# Shaping a nanobody against a LuxR-related regulator

The surface this nanobody covers is a mostly helical patch on a LuxR C-terminal-related transcriptional regulator from a Pseudomonadota bacterium. It mixes hydrocarbon side chains with polar and positively charged ones.

Target sequence: MPTETTQTHQGQGPNPGKELIENTTPNCRPNRHKPQAAASVKVTPREQEILSMVAKGQTSKMMGEHLGLSIRTIERHRANLLKKFSQKNSIALIQTALRHGLL

Starting nanobody, 118 residues: EVQLQESGGGLVQAGGSLRLSCAASGSISSAKLLGWYRQAPGKQREVVAVITKGGNPLYVDSVKGRFTISRDNAKNTVYLQMNSLKPEDTAVYYCNVQWYSGGYREEWGKGTLVTVSS

Co-folded model of the target and the binder:
């Protein structure tokens, strides 16, 4: 990984979220919203509960018993979460949720 | 900054077993997720298994029943026991550790090659 050099500057000083506007590479948008697009991903309160339970390793059956929902309903919520975050499995979902501050 | 070093890779016949180790240069006790990833030739890196701070293992379907992830906090080490290996398990395996306290941080190992011959 020959580009490892730049990560040391990512942690330089009080640079929290300071993203310069000169990101002018052809592939980059020079004009962007604030860098918290990931933090604004919306999940319902029920989806949030399910995310937390998935992270604890609970099965859909356990979640249904805890929430008073059918296993089918739990699995529908899990599928919607996977689709919403474009993730293939529960591990990738949990990691993405952690990065978005949802867990 | 914690550094991760994998070991235990090598050449093994299909049906065989290997145990991978990932030694951390510092404490990993506060990490929320520790895991193993792999990258086969021509493919993107994919998750294989993770273990939570609470000790809950999670696996992708293709390795369930064959692979076991574990951690030894006293040694700052994460393990992946790989049994019943198949040629499609051939990949470079990477260790990853993720922290979320005080902001997102992650570290990657340099990888260890696992080759499963038919």
């Amino acid at each position: 990984m020959p580009t490892e050099t730049t990560q040391t500057h990512q942690g330089q000083g009080p640079n929290p979220g300071k993203e310069l506007i000169e990101n002018t590479t052809p592939n980059c948008r020079p004009n962007r919203h604030k860098p918290q697009a990931a933090a604004s991903v919306k999940v319902t309160p029920r989806e949030q509960e399910i995310l937390s339970m998935v992270a604890k390793g609970q099965t859909s059956k356990m979640m249904g018993e805890h929430l008073g929902l059918s296993i089918r309903t739990i699995e529908r919520h899990r599928a919607n979460l996977l689709k919403k975050f474009s993730q293939k499995n529960s591990i990738a979902l949990i990691q993405t949720a952690l990065r978005h501050g949802l867990l | 900054e914690v550094q991760l070093q994998e070991s235990g890779g090598g050449l093994v016949q299909a049906g065989g077993s290997l145990r991978l180790s990932c030694a951390a240069s510092g404490s990993i006790s506060s990490a929320k997720l520790l895991g193993w990833y792999r990258q086969a030739p021509g493919k993107q890196r994919e998750v294989v298994a993770v273990i939570t701070k609470g000790g809950n293992p999670l696996y992708v379907d293709s390795v369930k029943g064959r692979f076991t992830i574990s951690r030894d906090n006293a040694k700052n080490t994460v393990y992946l026991q790989m049994n019943s290996l198949k040629p499609e398990d051939t990949a470079v395996y990477y260790c990853n550790v993720q922290w979320y306290s005080g902001g997102y941080r992650e570290e990657w190992g340099k990888g260890t090659l696992v080759t499963v011959s038919s």

All structures and binding changes here come from computation, and none has been checked by measurement. Residues are numbered sequentially along each chain, without an antibody numbering scheme. In each trial, a script makes one or more swaps in the incumbent, the best binder so far.

## Trial 1: Leu33→Tyr + Val50→Gln + Tyr100→Arg + Tyr104→Ser

Binder Leu33 rests on target Gln95 and Leu98, and binder Val50 on target Ile91. In CDR3, Tyr100 covers target Leu98 and Arg99, while Tyr104 lies against that arginine and hydrogen-bonds to it. True or false: this variant and the incumbent bind about equally?

Prediction: False, the variant binds far worse. It has no reliable pose. Disturbing so much of the interface at once may be the problem, but no single swap can be blamed.

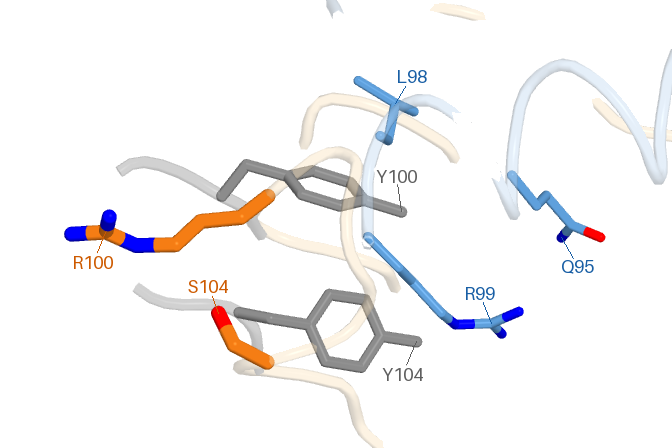
Tyr104→Ser and Tyr100→Arg overlaid on the earlier pose near target Gln95, Leu98 and Arg99, with old side chains gray, new ones orange and target residues blue. The close-ups each come from a single predicted structure, whose polar contacts are dashed; only those that persist from model to model count as bonds in the text.

## Trial 2: Val50→Asn

Val50, in CDR2, sits against target Ile91. Would an asparagine variant bind less well than the incumbent?

Prediction: Yes, less well. No convincing pose emerges. An amide pressed against isoleucine probably gives up water without gaining a hydrogen-bond partner.

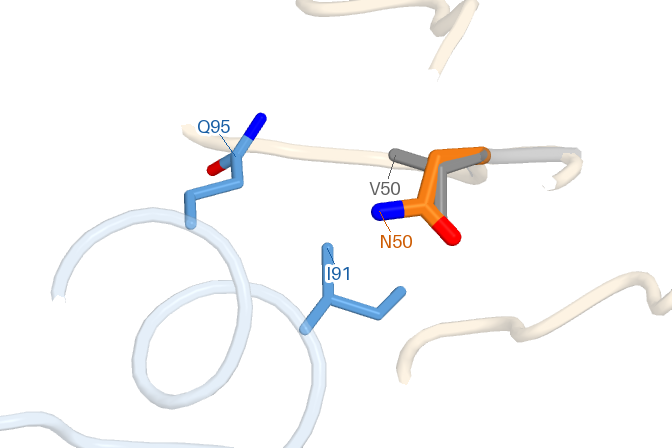
Val50→Asn overlaid on the earlier pose, with target Ile91 and Gln95.

## Trial 3: Gln98→Tyr

Binder Gln98, in CDR3, only grazes target Gln95 and Arg99. How does tyrosine here change affinity?

Prediction: It probably lowers it. The binder's placement becomes uncertain, perhaps because the larger, stiffer ring lacks room.

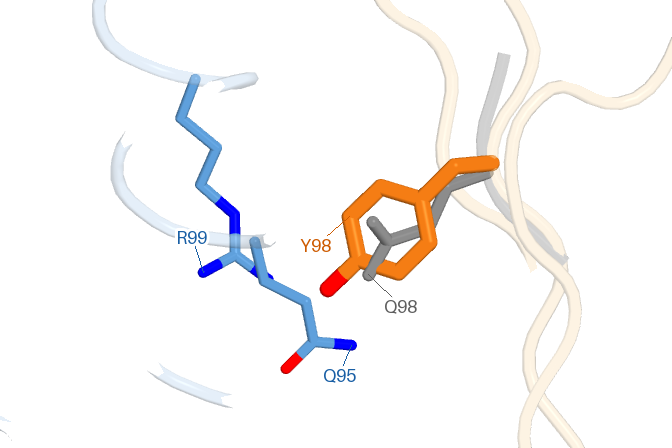
Gln98→Tyr overlaid on the earlier pose, with target Gln95 and Arg99.

## Trial 4: Asn56→Trp + Leu58→Val + Tyr100→Gly + Tyr104→Trp

In CDR2, Asn56 leans on target Lys56, and Leu58 on target Gly57 and Ile91. The two CDR3 tyrosines meet target Arg99, with Tyr100 also reaching target Leu98. What affinity change is expected?

Prediction: None to speak of, so the incumbent stays. In a shifted pose, binder Trp56 meets target Lys56, and Val58 meets target Ile91 and Ile94. Binder Gly100 has no lasting contact, but Trp104 covers target Leu98 and Arg99, possibly making up for the missing ring.

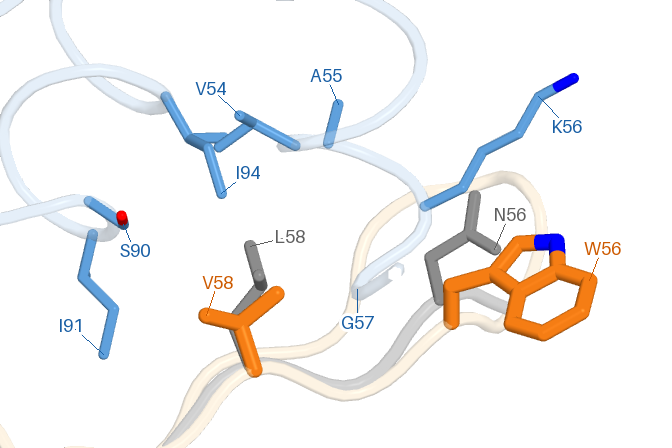
Leu58→Val and Asn56→Trp near target Lys56, Ile91 and Ile94, with the old binder overlaid on the new pose.

## Trial 5: Glu106→Gln

Glu106, in CDR3, just brushes target Arg99. Does the claim that the neutral variant binds about as well as the incumbent hold?

Prediction: No, the variant binds better and becomes the incumbent. Binder Gln106 only skims target Asn15, but the pose shifts. Binder Lys32 and Thr52 gain hydrogen bonds to the backbone of target Leu103 and Ala55, respectively, and binder Gln98 settles against target Leu98. Meanwhile, binder Leu33 leaves target Gln95 and Leu98, and Tyr104 loses its hydrogen bond. The gain may come from this overall reseating.

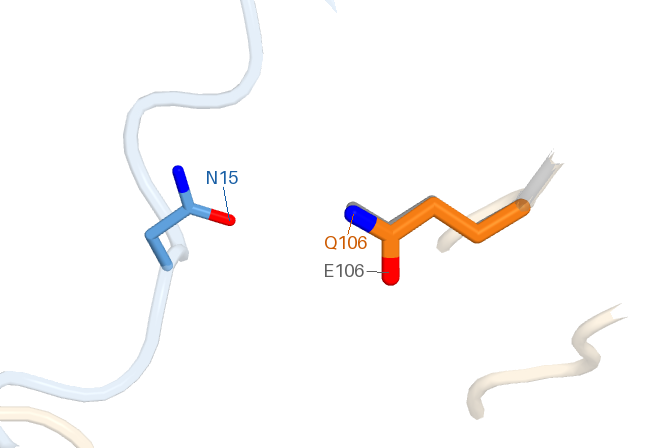
Glu106→Gln near target Asn15, with the old binder overlaid on the new pose.

## Trial 6: Leu58→Lys

Binder Leu58 nestles against target Gly57 and Ile91. Would lysine here weaken binding?

Prediction: Yes, greatly. The variant finds no dependable pose. Burying a charge against a nonpolar surface is the likely cost.

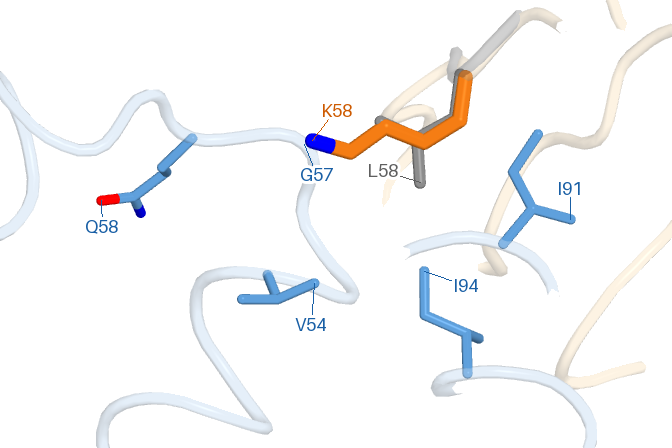
Leu58→Lys overlaid on the earlier pose, with target Val54, Gly57, Ile91 and Ile94.

## Trial 7: Asn56→Asp

Binder Asn56 now hydrogen-bonds to the backbone of target Lys56, through both its own backbone and its side chain. What does aspartate do to affinity?

Prediction: It probably lowers it sharply, and the pose is unresolved. An acid beside lysine sounds attractive, but the partner here is the backbone. Aspartate cannot donate a side-chain hydrogen bond, and its charge may sit badly near a carbonyl oxygen.

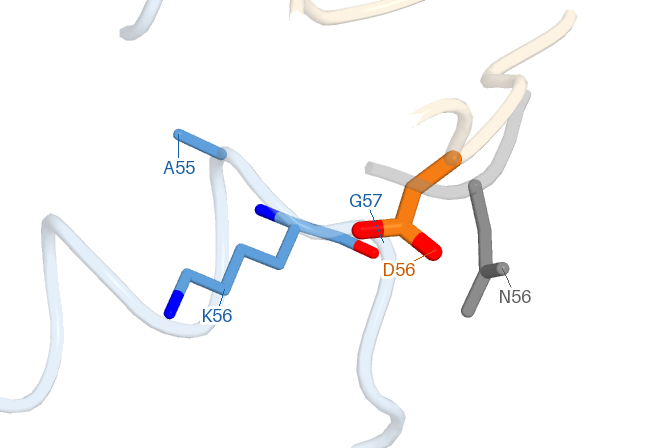
Asn56→Asp overlaid on the earlier pose, with target Ala55, Lys56 and Gly57.

## Trial 8: Tyr104→Gln

Binder Tyr104 lies across target Leu98 and Arg99. What change in affinity should we expect from glutamine?

Prediction: A large decrease. Gln104 makes no consistent contact, and the pose shifts. Binder Leu33 regains target Leu98 and binder Asn56 leans on target Lys56, while binder Tyr100 loses its contact with target Gly101. A polar side chain may hold CDR3 in a less useful arrangement.

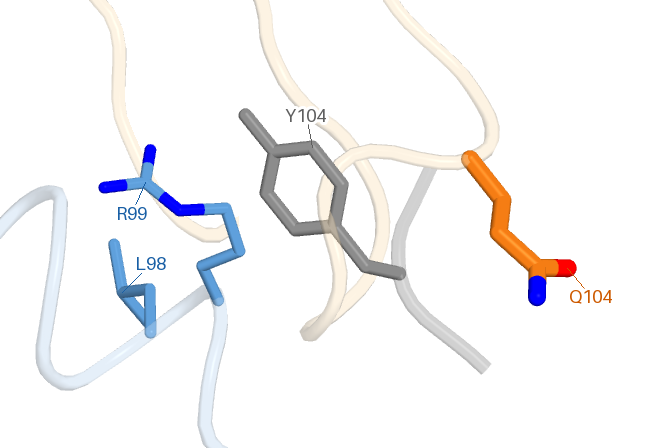
Tyr104→Gln with target Leu98 and Arg99.

## Trial 9: Gly55→Leu

Gly55, in CDR2, makes glancing contact with target Lys56. True or false: the leucine variant binds about as well as the incumbent?

Prediction: False, it binds worse. The leucine finds no stable partner, although the shifted pose brings binder Thr52 against target Ile94 and binder Asn56 against target Lys56 and Gly57. The loop may need backbone angles that glycine adopts most easily.

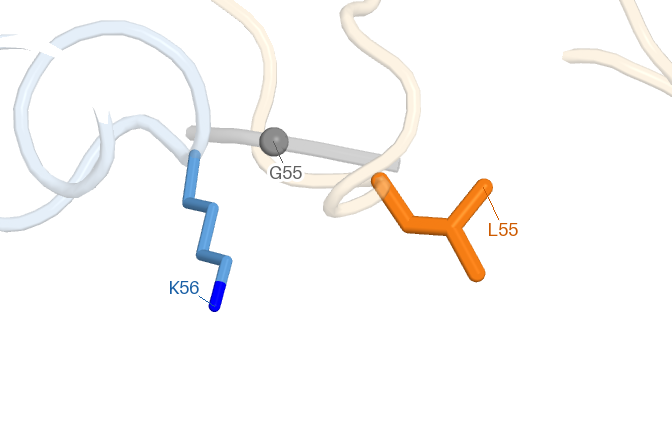
Gly55→Leu with target Lys56.

## Trial 10: Tyr104→Trp

The incumbent's Tyr104 still spans target Leu98 and Arg99. Would tryptophan, this time on its own, bind less well?

Prediction: Yes, far less well. Trp104 reaches the same two residues, but the binder takes a different pose, so those contacts do not explain the drop. The combination in trial 4 tolerated this swap, which suggests that its effect depends on the surrounding sequence.

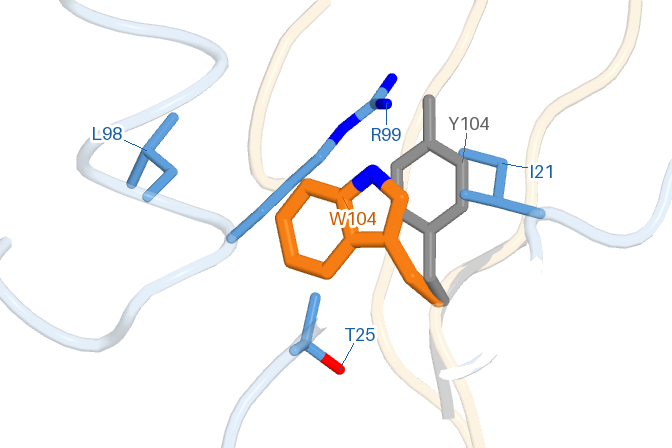
Tyr104→Trp near target Ile21, Thr25, Leu98 and Arg99, with the old binder overlaid on the new pose.

## Trial 11: Gly55→Trp

Binder Gly55 sits at the fringe of target Lys56. How does a large aromatic here affect affinity?

Prediction: It probably lowers it. The pose shifts and the ring gains no lasting contact. As with leucine, the loop seems to lose glycine's freedom for little return.

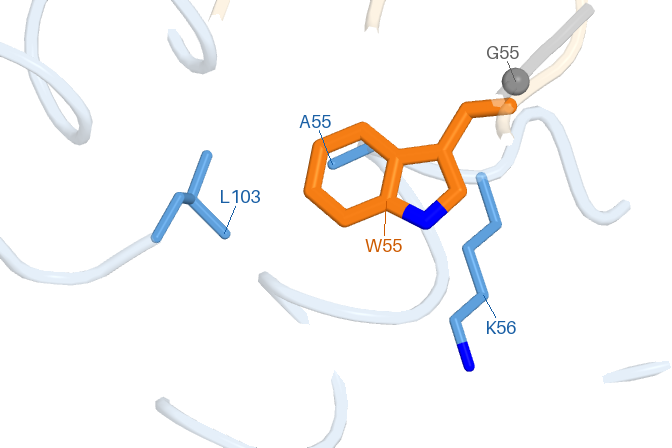
Gly55→Trp near target Ala55, Lys56 and Leu103, with the old binder overlaid on the new pose.

## Trial 12: Gly55→Tyr + Asn56→Asp + Leu58→Met + Tyr100→Val

Binder Gly55 skims target Lys56, and binder Asn56 bonds to that residue's backbone. Binder Leu58 contacts target Gly57 and Ile91, and Tyr100 contacts target Gly101. What is the expected affinity change?

Prediction: A large decrease, with no trustworthy pose. Asn56→Asp did comparable damage alone and could be enough here, so we learn little about the other swaps.

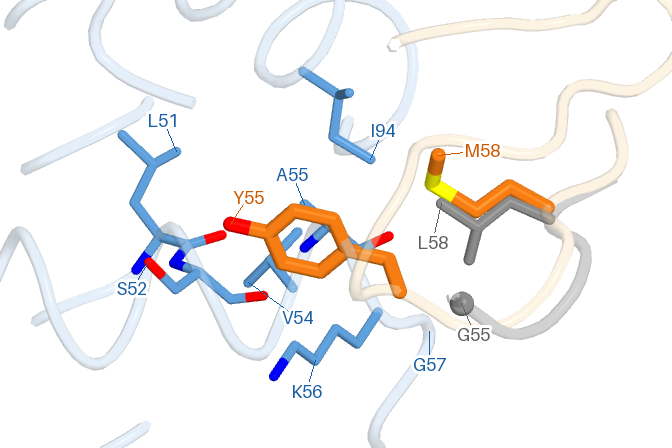
Leu58→Met and Gly55→Tyr overlaid on the earlier pose, with target Val54, Lys56, Gly57 and Ile94.

## Trial 13: Tyr104→Leu

This swap replaces the CDR3 ring lying on target Leu98 and Arg99 with a branched hydrocarbon. Is it true that variant and incumbent bind about equally?

Prediction: No, the variant binds better and takes over as incumbent. The pose is different, and Leu104 only brushes target Arg99, so its direct contacts cannot explain the gain. Since glutamine and tryptophan both fared badly in the same background, a compact nonpolar residue may let the binder seat better.

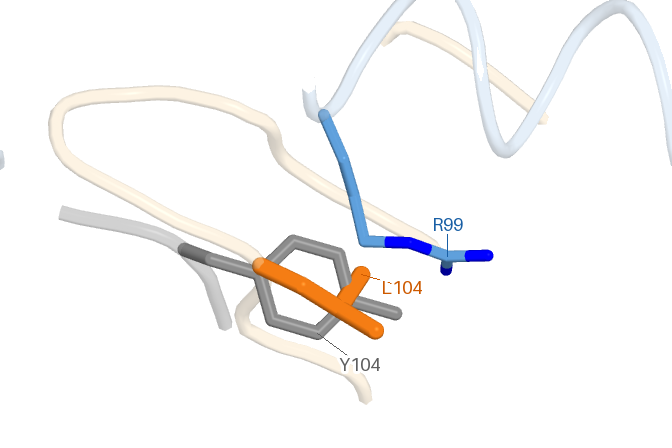
Tyr104→Leu near target Arg99, with the old binder overlaid on the new pose.

## Trial 14: Leu33→Phe + Leu58→Ile + Gln98→Arg + Gly102→Thr

In the new incumbent, Leu33 rests on target Gln95 and Leu98, and Leu58 on target Val54 and Ile91. Binder Gln98 hydrogen-bonds to target Gln95, while Gly102 has no regular partner. Would this variant bind less well?

Prediction: Yes, by a wide margin. No pose can be assigned with confidence. Reshaping the leucine contacts or bringing an arginine near target Arg99 could each hurt, but these effects cannot be separated.

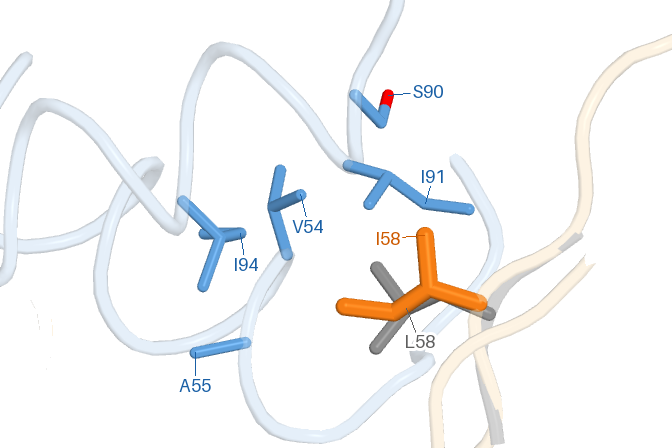
Leu58→Ile overlaid on the earlier pose, with target Val54, Ile91 and Ile94.

## Trial 15: Val50→Thr + Thr52→Asn + Leu58→Phe + Glu107→Asp

Binder Val50 and Leu58 share target Ile91, and Leu58 also meets target Val54. Binder Thr52 grazes target Ala55, while Glu107 makes no persistent contact. How do these swaps change affinity?

Prediction: They probably lower it greatly, and the pose is again uncertain. Added polarity and bulk around target Ile91 are plausible causes, though neither is isolated here.

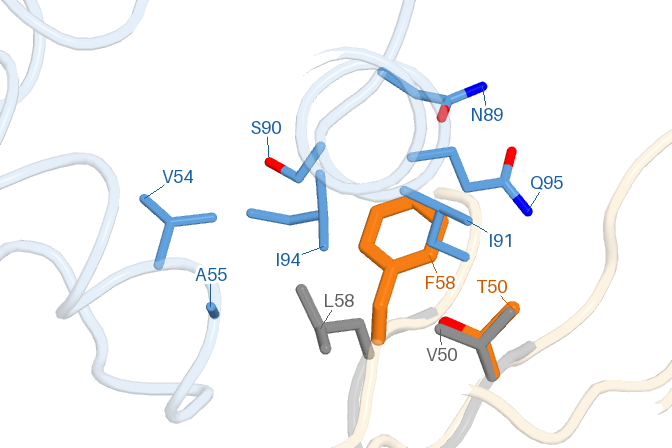
Leu58→Phe and Val50→Thr overlaid on the earlier pose, with target Val54, Ile91, Ile94 and Gln95.

## Trial 16: Lys32→Gln + Gly54→Glu + Asn56→Tyr + Gly102→Gln

Lys32, in CDR1, lightly touches target Leu98 and Leu103, and binder Asn56 leans on target Lys56. Neither glycine holds a contact. What affinity change is expected?

Prediction: An increase, making this the incumbent. With a shift in pose, binder Gln32 sits against target Leu98 and binder Tyr56 against target Lys56. Binder Gln102 skims target His33, and Glu54 has no consistent partner. Removing a charge beside leucine and laying a ring along lysine may both help, but the credit belongs to the set.

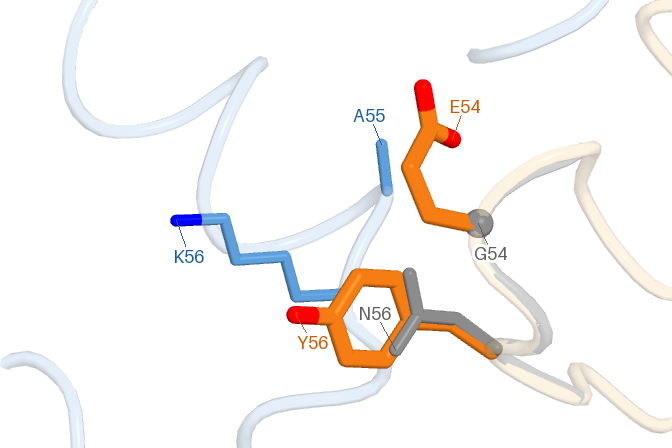
Asn56→Tyr and Gly54→Glu near target Ala55 and Lys56, with the old binder overlaid on the new pose.

## Trial 17: Pro57→Thr

Pro57, in CDR2, is only just in reach of target Gly57. True or false: the threonine variant and the incumbent bind about equally?

Prediction: True, so the incumbent stays. The pose shifts, but threonine keeps the same faint contact, suggesting that proline's rigidity is not essential here.

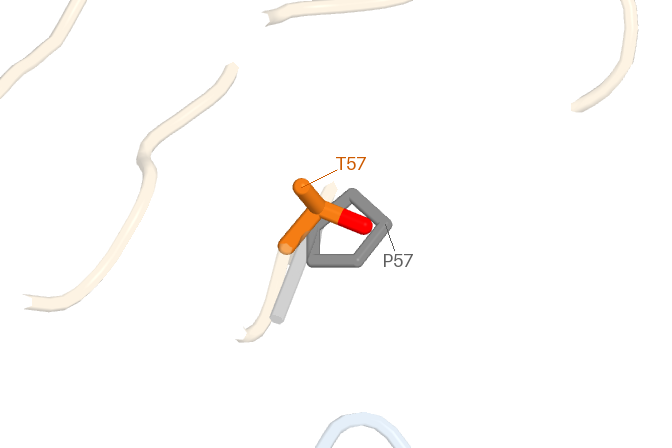
Pro57→Thr, with no target residue near enough to be drawn.

## The resulting design

The best design comes from trial 16 and carries Lys32→Gln + Gly54→Glu + Asn56→Tyr + Gly102→Gln + Tyr104→Leu + Glu106→Gln. It is predicted to bind far better than the starting nanobody, with a confidently modelled interface.

Final sequence: EVQLQESGGGLVQAGGSLRLSCAASGSISSAQLLGWYRQAPGKQREVVAVITKEGYPLYVDSVKGRFTISRDNAKNTVYLQMNSLKPEDTAVYYCNVQWYSQGLRQEWGKGTLVTVSS

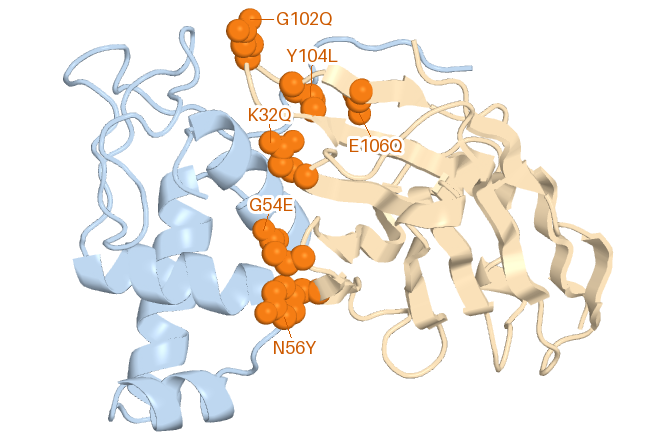
The whole final complex, with the target pale blue, the binder pale orange and side chains that differ from the start as orange spheres.

## What this target wants

The predictions favor a compact nonpolar cover for target Ile91. Binder Val47, Val50 and Leu58 provide it, with Leu58 also reaching target Val54. Target Gln95 takes hydrogen bonds from binder Tyr37 and Gln98. Target Leu98 is met by binder Gln32, Leu33 and Tyr100, with Leu33 also touching target Gln95 and Tyr100 reaching target Arg99. Several of these are supported by modelled contacts rather than individual swaps.

Around that core, the predictions favor glycine at binder position 55 and a neutral residue at 56, where tyrosine lies against target Lys56. In CDR3 they favor leucine at 104 and glutamine at 106, even though neither carries much direct contact.

They argue against polar or charged replacements at binder positions 50 and 58, bulk at 55, aspartate at 56, tyrosine at 98, and glutamine or tryptophan as a lone swap at 104.